A leucine closes the target sequence, taken from a DUF493 domain-containing protein, and in the starting model an arginine, a phenylalanine and a valine of an antibody Fv all lay against it. Every structure here, and every judgment that a mutation strengthened, weakened or spared binding, was computed rather than measured.

Target: MEPSQFRDLLNENNAWPSVYMFKFICPSDASTIAEVKGLFQGEISDLVMRDSSNGNYVSITIKTRVHDAGEVITYYEKASHIKGLMAL

Starting Fv: VH: QVQLQESGPGLVKPSETLSVTCTVSGGSITDREIFWGWIRQPPGKGLEWIGSINVVGYTNYNPSLKSRVTISVDTSKNQFSLKLSSVTAADTAVYYCARYPAMEEEGDKVLPSRRFDHWGQGTLVTVSS VL: DIQMTQSPSTLSASVGDSVTITCRASQSISTDLAWYQQKPGKAPKLLIYKASTLQSGVPSRFSGSGSGTEFTLTISSLQPDDFATYYCQQTDIRTTTFGQGTKLEIK

Predicted complex (target, then binder):
Amino acid sequence: MEPSQFRDLLNENNAWPSVYMFKFICPSDASTIAEVKGLFQGEISDLVMRDSSNGNYVSITIKTRVHDAGEVITYYEKASHIKGLMAL
Amino acid sequence: QVQLQESGPGLVKPSETLSVTCTVSGGSITDREIFWGWIRQPPGKGLEWIGSINVVGYTNYNPSLKSRVTISVDTSKNQFSLKLSSVTAADTAVYYCARYPAMEEEGDKVLPSRRFDHWGQGTLVTVSS
Amino acid sequence: DIQMTQSPSTLSASVGDSVTITCRASQSISTDLAWYQQKPGKAPKLLIYKASTLQSGVPSRFSGSGSGTEFTLTISSLQPDDFATYYCQQTDIRTTTFGQGTKLEIK
């Protein structure tokens, strides 16, 4: 991920602070789902999960308040270490 | 219908940077659930994935190329671009851009249905003195 | 990286034949596999994804099967339009790889 490229895109499309929507495609196991939720430690203003039709994956949508583009980038960097997770 | 069109220089000198741009029409690149990919094919050879990007700038790169590859998006032009640095003759190929959905919705369920479902026509880039 | 190996590299067949092309993954990829058709001078065309799901507009004589490490593309009742090169692709999350291709030639 190119942080400066992403930071510029975030700043062009958002005014800070704001509620930012994170979306993930996550393996459908309890420990991985817990890792994703744990990234957001009480900062979640909305959480929606949708199961895959074959039960192997779940779509996780998390809205949280962020103060700047750097905070968004930090969430994505932390998410990148979770095995099997796709960040959208 | 979504359509993709590559544009690029045709000829690049060794050690320079190869640059190709994909213009998307008939749809928008602002959907975060869609990745936009680059694939290349040396003449007479097979397909090699280069990388992908979505509108928020999340990138995936082929590990064998990632030290030389940058993919970027320009939402105002509905375009995404590839730069490949320090090219050699081995980088001569047809360069394709393609649409890569991360998931497919089926009723109230989702599938991780990653596949390249729409392709550009390709543009040949030759690396030669 | 996950290596994708196709067999055979070249296959000769006649109109009306049924053929099977095999794709093997170096480690399990569940059903995260797609098949593409490519004709000379043209971009690849998606045929099948998730190992067995037929893309809209693709004739039903194309079918895919398999899971884990072994996958097949079967083309029943070959038509002249089916002589092309076929590629498999593993579509796993962080990287994707293509097989080396199988050229289907008219006998």

Numbering is sequential along each chain shown. Binder residues are marked VH or VL, and unmarked residues belong to the target. Each mutant was made from, and compared with, the parent sequence, meaning the best design up to that point.

## Mutant 1

The predicted binding call for VH Arg32→Leu with VH Phe35→Tyr was a large loss. In CDR-H1, the arginine had hydrogen-bonded to the Met21 backbone and rested on Leu88, while the phenylalanine covered Met86 and Leu88. The mutant could not be placed reliably. A leucine side chain cannot donate that bond, and tyrosine brings a hydroxyl to a nonpolar patch, so either may have contributed.

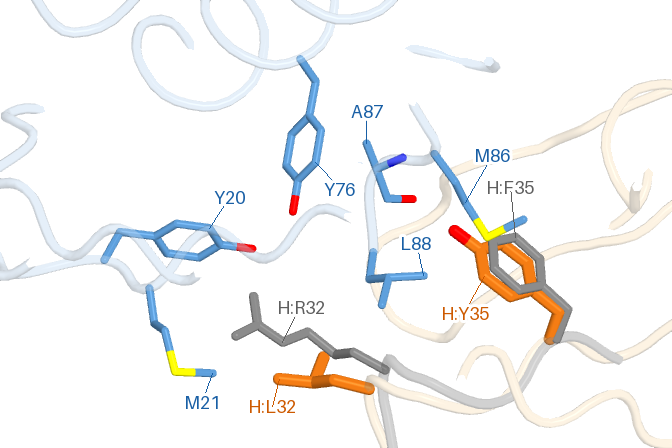
VH Arg32→Leu and VH Phe35→Tyr overlaid on the parent pose, with old side chains gray, new ones orange, and target residues including Met21, Met86 and Leu88 blue. The close-ups each come from a single predicted structure, whose polar contacts are dashed; some don't hold up in repeat predictions, and the text doesn't count them.

## Mutant 2

When VH Tyr58→Phe, VH Thr59→Trp and VH Glu105→Trp were modeled, the complex was destabilized. The two CDR-H2 residues had offered only a glancing contact with Ala87, whereas the CDR-H3 glutamate had formed a salt bridge with Arg50. No dependable pose emerged, leaving both lost charge and added bulk as possible causes.

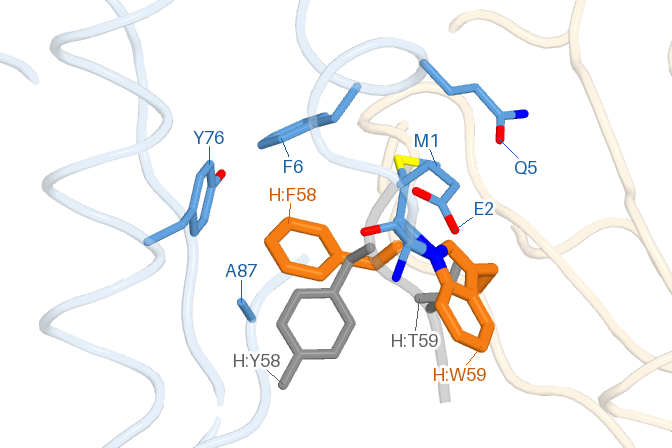
VH Tyr58→Phe and VH Thr59→Trp, with target Met1, Phe6 and Ala87.

## Mutant 3

For VH Arg32→Ser with VH Leu111→Met, the bottom line was poorer predicted binding. The leucine, in CDR-H3, had leaned on Ser53. The new arrangement was uncertain, but serine was probably too short to replace arginine against Met21 and Leu88.

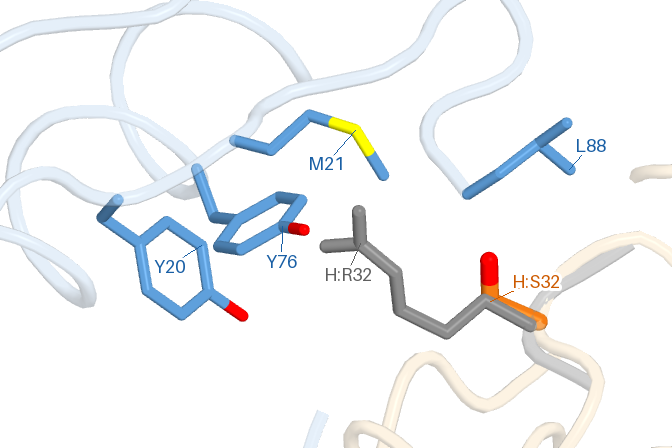
VH Arg32→Ser overlaid on the parent pose, with target Tyr20, Met21, Tyr76 and Leu88.

## Mutant 4

The binder was changed by VH Arg32→Ile and VH Gly57→Asp, and severe impairment of binding was predicted. Isoleucine removed the donor to the Met21 backbone, while aspartate added charge where a flexible CDR-H2 glycine had grazed Met1. No trustworthy structure resulted, and the two effects could not be separated.

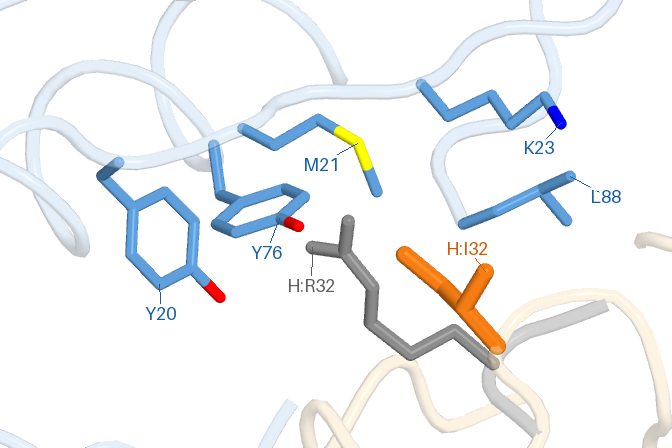
VH Arg32→Ile overlaid on the parent pose, with target Met21, Lys23 and Leu88.

## Mutant 5

In simulations, the mutant carrying VH Thr59→Ser and VH Asp108→Tyr was predicted to bind less favorably than the parent sequence. The threonine had lacked a lasting partner, and the CDR-H3 aspartate had only brushed Arg50. These sparse contacts did not explain the loss, and the mutant's pose was unresolved.

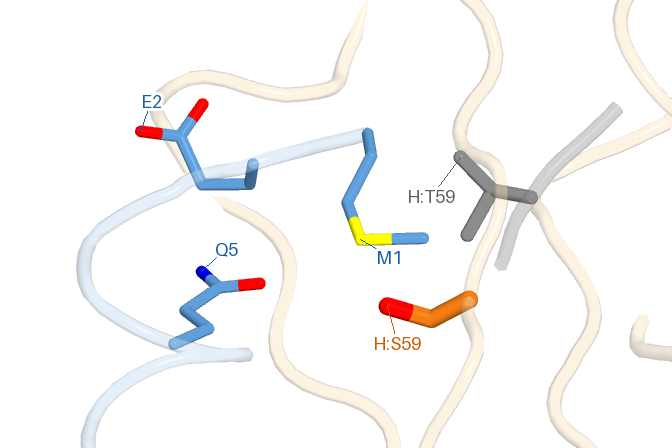
VH Thr59→Ser, with target Met1, Glu2 and Gln5.

## Mutant 6

With VH Arg32→Gln and VH Ala102→Tyr, the modeled association seemed to deteriorate sharply. No clear pose was found. The CDR-H3 alanine had sat at the edge of Met86 and Leu88, where tyrosine might not fit. Still, all four mutants lacking VH Arg32 had fared worse, suggesting that its reach and charge mattered, although it was never changed alone.

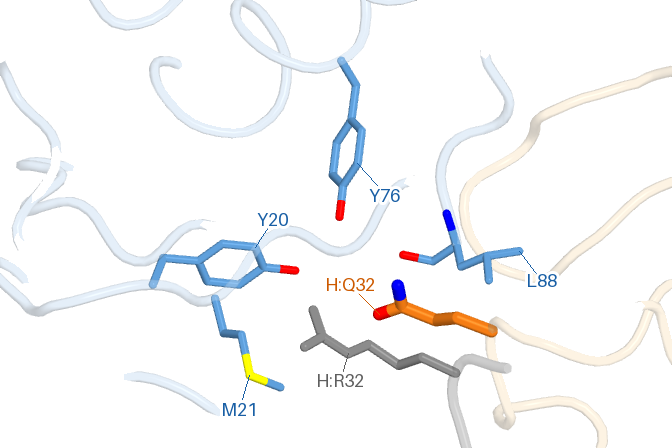
VH Arg32→Gln, with target Tyr20, Met21, Tyr76 and Leu88.

## Mutant 7

The computed call for VH Ile53→Thr with VH Glu106→Ser was a loss of binding. Neither original residue, in CDR-H2 and CDR-H3 respectively, had touched the target consistently, and the mutant had no settled placement. The contacts offered no explanation.

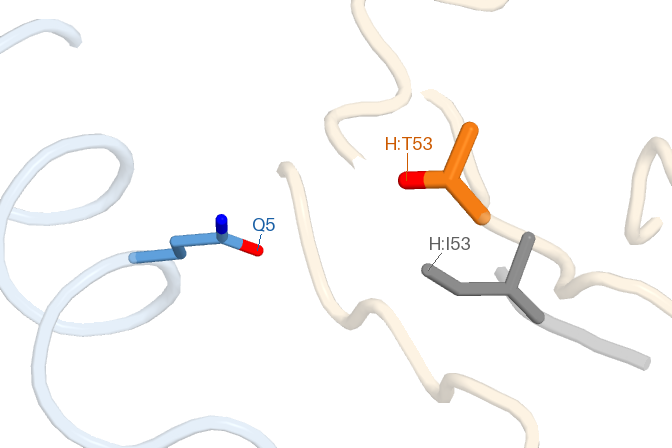
VH Ile53→Thr, with target Gln5.

## Mutant 8

When VH Phe35→Trp and VH Val110→Gln were modeled, the stability of the complex was essentially unaffected. Tryptophan kept Met86 but gave up Leu88. The CDR-H3 valine had nestled among Arg50, Ser52 and Ser59, pairing its backbone with those of Asp51 and Ser53; glutamine retained only the Arg50 contact. New packing of VL Ile93 against Ile25 and Tyr57 may have compensated. The starting design remained the parent sequence.

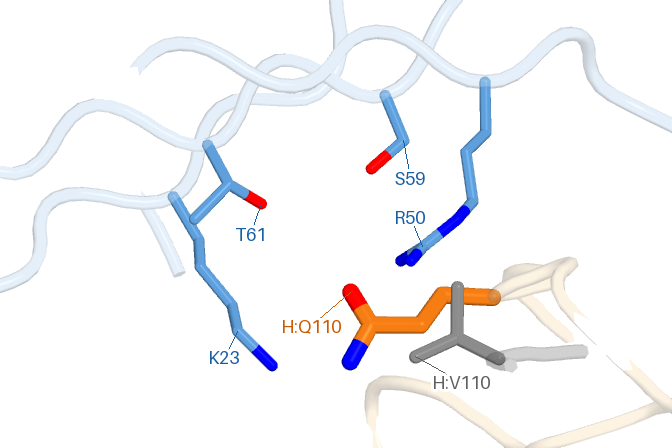
VH Val110→Gln, with the parent overlaid on the new pose near target Arg50 and Ser59.

## Mutant 9

The bottom line on VH Val56→Thr with VH Met103→Leu was improved predicted binding. In CDR-H2, threonine met the same Phe6, Tyr76 and Leu88 as the similarly shaped valine. In CDR-H3, leucine kept Ile25 and exchanged Lys23 for Leu88, plausibly a better match for a branched hydrocarbon. The Arg50 salt bridge and the backbone bond between VH Val110 and Ser53 lapsed. Neither mutation could be credited alone, and both were carried forward.

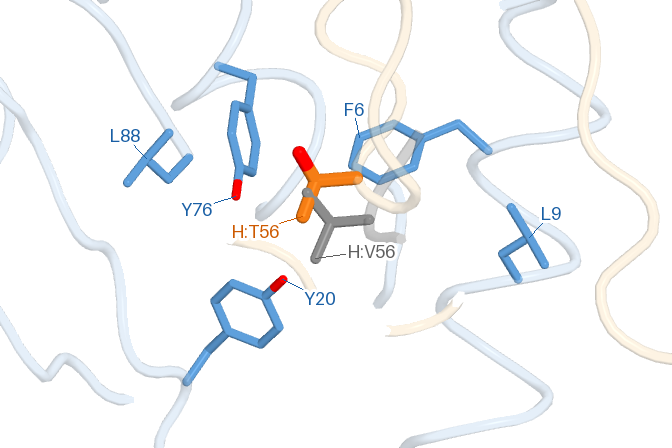
VH Val56→Thr, with target Phe6, Tyr76 and Leu88.

## Mutant 10

The binder received VH Asn54→Asp, VH Thr59→Ile and VL Asp32→Arg, and predicted binding was impaired. The CDR-H2 asparagine had lightly touched Leu88, and the CDR-L1 aspartate Tyr57. Altered charge at these margins may have been unwelcome, but no reliable pose was available to show it.

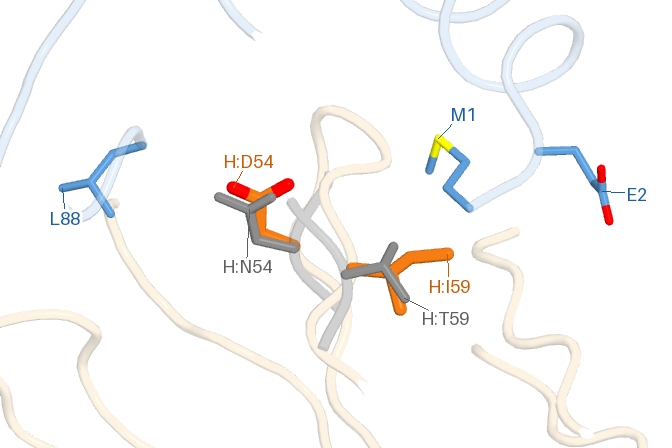
VH Asn54→Asp and VH Thr59→Ile overlaid on the parent pose, with target Met1, Glu2 and Leu88.

## Mutant 11

In simulations, the mutant combining VH Phe35→Trp, VH Tyr58→Phe and VL Ile93→Lys was predicted to bind far less favorably than the parent sequence. All three original side chains had gathered around Met86. Putting a charged CDR-L3 lysine beside this nonpolar residue was a plausible cause, though it was not tested separately and the mutant's geometry remained doubtful.

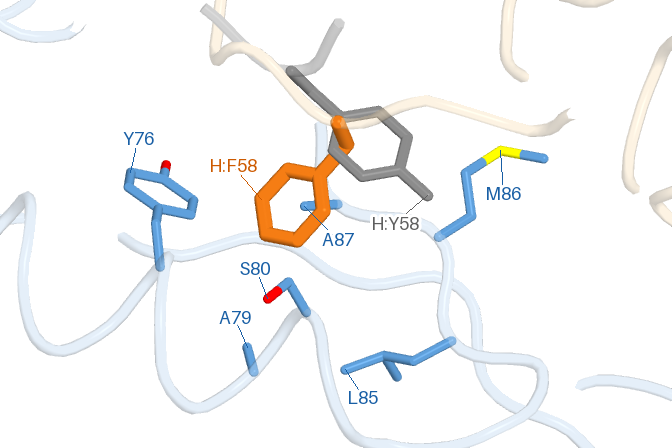
VH Tyr58→Phe, with target Leu85, Met86 and Ala87.

## Mutant 12

With VH Glu33→Asn and VH Thr59→Ile, the computed association seemed to weaken. The CDR-H1 glutamate had formed a salt bridge with Lys23, whereas the shorter, neutral asparagine merely skimmed Leu88. Isoleucine reached Met1 and VH Glu105 took up Lys23, apparently without making good the original pairing.

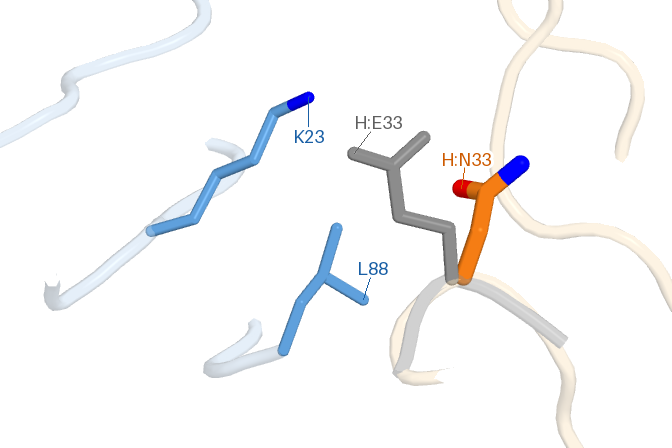
VH Glu33→Asn, with target Lys23 and Leu88.

## Mutant 13

The predicted binding call for VH Thr56→Val with VH Leu111→Thr was a large gain. The restored valine added Ala87 to the contacts with Phe6, Tyr76 and Leu88. The new threonine hydrogen-bonded to Ser53, where leucine had simply lain against Ser52 and Ser53. Each side chain arguably now matched the polarity of its surroundings.

Elsewhere, VH Asn54 bonded to the Ala87 backbone, VH Asp74 bonded to Gln5, and the Arg50 salt bridge returned, while VH Arg114 lost a hydrogen bond to Tyr57. This mutant became the parent sequence.

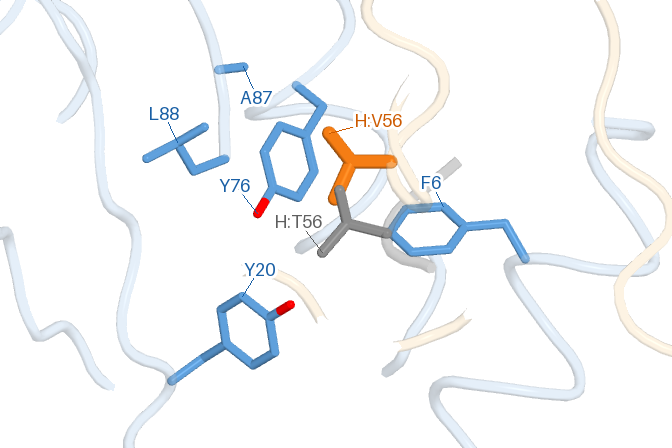
VH Thr56→Val, with target Phe6, Tyr76, Ala87 and Leu88.

## Mutant 14

When VH Asn60→Leu, VH Pro112→Val and VL Ser30→Tyr were modeled, the complex was about as stable as before. Marginal contacts became firmer for the CDR-H2 leucine, on Met86, and the CDR-L1 tyrosine, on Ser53 and Asn54. In CDR-H3, valine kept proline's contact with Ile25 but lost Tyr57. VH Val110 gained contacts as VH Lys109 shed them, suggesting an even trade. The mutations were not retained.

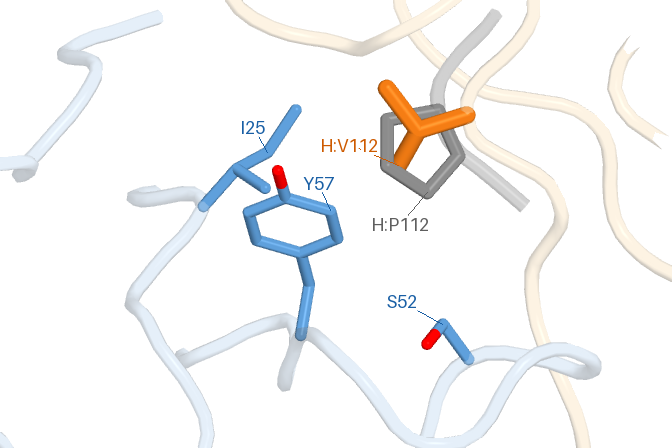
VH Pro112→Val, with target Ile25, Ser52 and Tyr57.

## Mutant 15

For VH Asn60→Leu with VL Ser30→Tyr, the bottom line was much poorer predicted binding. Their predecessors had grazed Met86 and Asn54, but neither new side chain held a contact, and VH Val56 lost Ala87. Only the absence of VH Pro112→Val distinguished this mutant from the previous one, so the valine apparently helped the interface accommodate the pair.

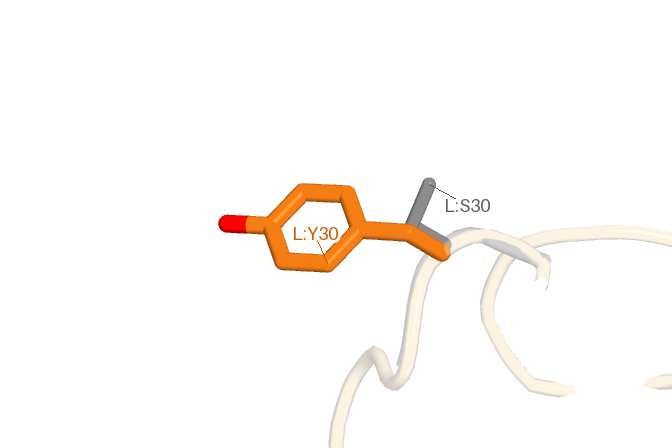
VL Ser30→Tyr, with the parent overlaid on the new pose and no target residue near enough to draw.

## Mutant 16

The binder was changed by VH Thr111→Leu and VH Pro112→Val, with no net effect on predicted binding. Leucine forfeited the hydrogen bond to Ser53, while valine kept Ile25 and Tyr57 and added Ser52. A polar loss may have offset a packing gain, and the parent sequence stood.

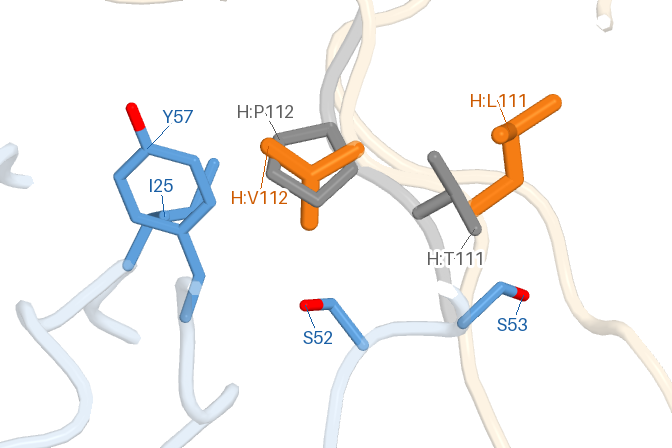
VH Thr111→Leu and VH Pro112→Val, with target Ile25, Ser52, Ser53 and Tyr57.

## Mutant 17

In simulations, the mutant with VH Pro112→Val, VH Arg114→Met and VL Ser30→Tyr was predicted to bind more favorably than the parent sequence. Valine preserved the Ile25 and Tyr57 contacts, and the broad tyrosine ring covered Ser53 and Asn54, where serine had scarcely reached the latter. VH framework hydrogen bonds to Gln5 also rearranged. Neither arginine nor methionine at VH 114, in CDR-H3, engaged the target steadily, so any contribution there went unexplained. All three mutations were carried forward.

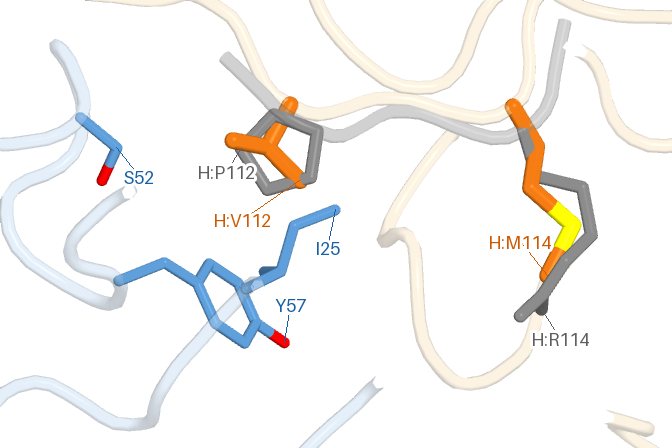
VH Pro112→Val and VH Arg114→Met, with target Ile25, Ser52 and Tyr57.

## Mutant 18

With VL Tyr30→Asp and VL Arg94→Phe, the modeled association seemed to hold. Aspartate kept Asn54 but released Ser53. In CDR-L3, phenylalanine retained arginine's packing against Tyr57 and Gly84, trading a hydrogen bond to the Gly84 backbone for nonpolar contact with Met86. The exchanges apparently balanced, and neither mutation was kept.

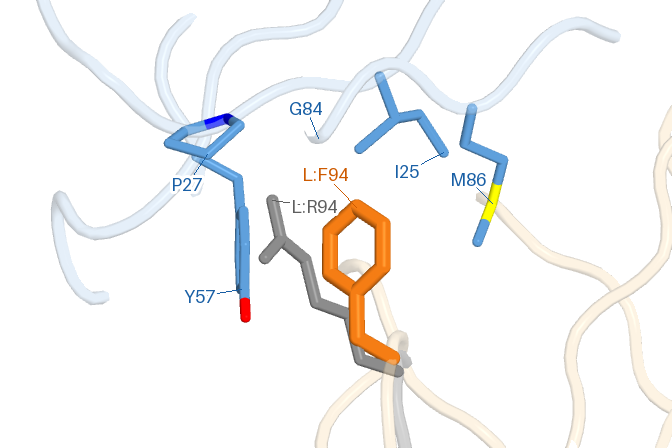
VL Arg94→Phe, with target Tyr57, Gly84 and Met86.

## What the predictions favored

Mutant 17 was the best design overall, with predicted binding far better than at the start. It carried VH Met103→Leu, VH Leu111→Thr, VH Pro112→Val, VH Arg114→Met and VL Ser30→Tyr.

Final Fv: VH: QVQLQESGPGLVKPSETLSVTCTVSGGSITDREIFWGWIRQPPGKGLEWIGSINVVGYTNYNPSLKSRVTISVDTSKNQFSLKLSSVTAADTAVYYCARYPALEEEGDKVTVSMRFDHWGQGTLVTVSS VL: DIQMTQSPSTLSASVGDSVTITCRASQSIYTDLAWYQQKPGKAPKLLIYKASTLQSGVPSRFSGSGSGTEFTLTISSLQPDDFATYYCQQTDIRTTTFGQGTKLEIK

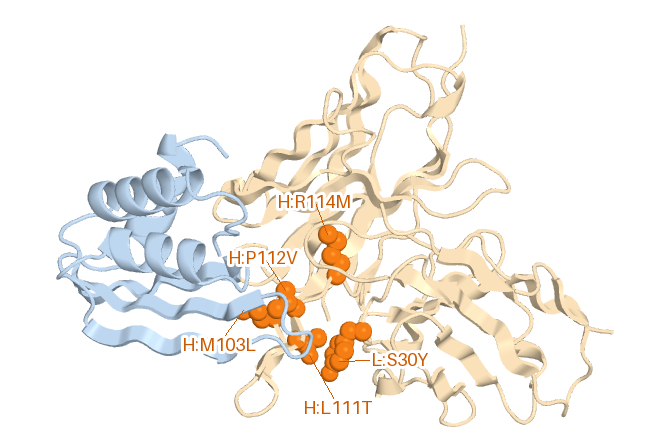
The final complex, with the target pale blue, the binder pale orange, and side chains that differ from the start as orange spheres.

The predictions favored nonpolar cover for Met86, Leu88 and their neighbors Phe6, Ile25 and Tyr76, supplied by aromatic rings at VH 35 and 58 and branched aliphatic side chains at VH 56, 103 and 112 and VL 93. Around this core they favored arginine at VH 32, which finally hydrogen-bonded to Tyr20, Tyr76 and the Met21 backbone, and glutamates at VH 33 and 105 opposite Lys23 and Arg50. Along the polar stretch from Asp51 to Asn54, the preferred combination was backbone pairing by VH Val110, a small polar residue at VH 111, and VL Tyr30 accompanied by VH Val112.

The changes to avoid, inferred from mutations made in groups, were replacing VH Arg32, removing either salt-bridging glutamate, and putting lysine at VL 93 beside Met86.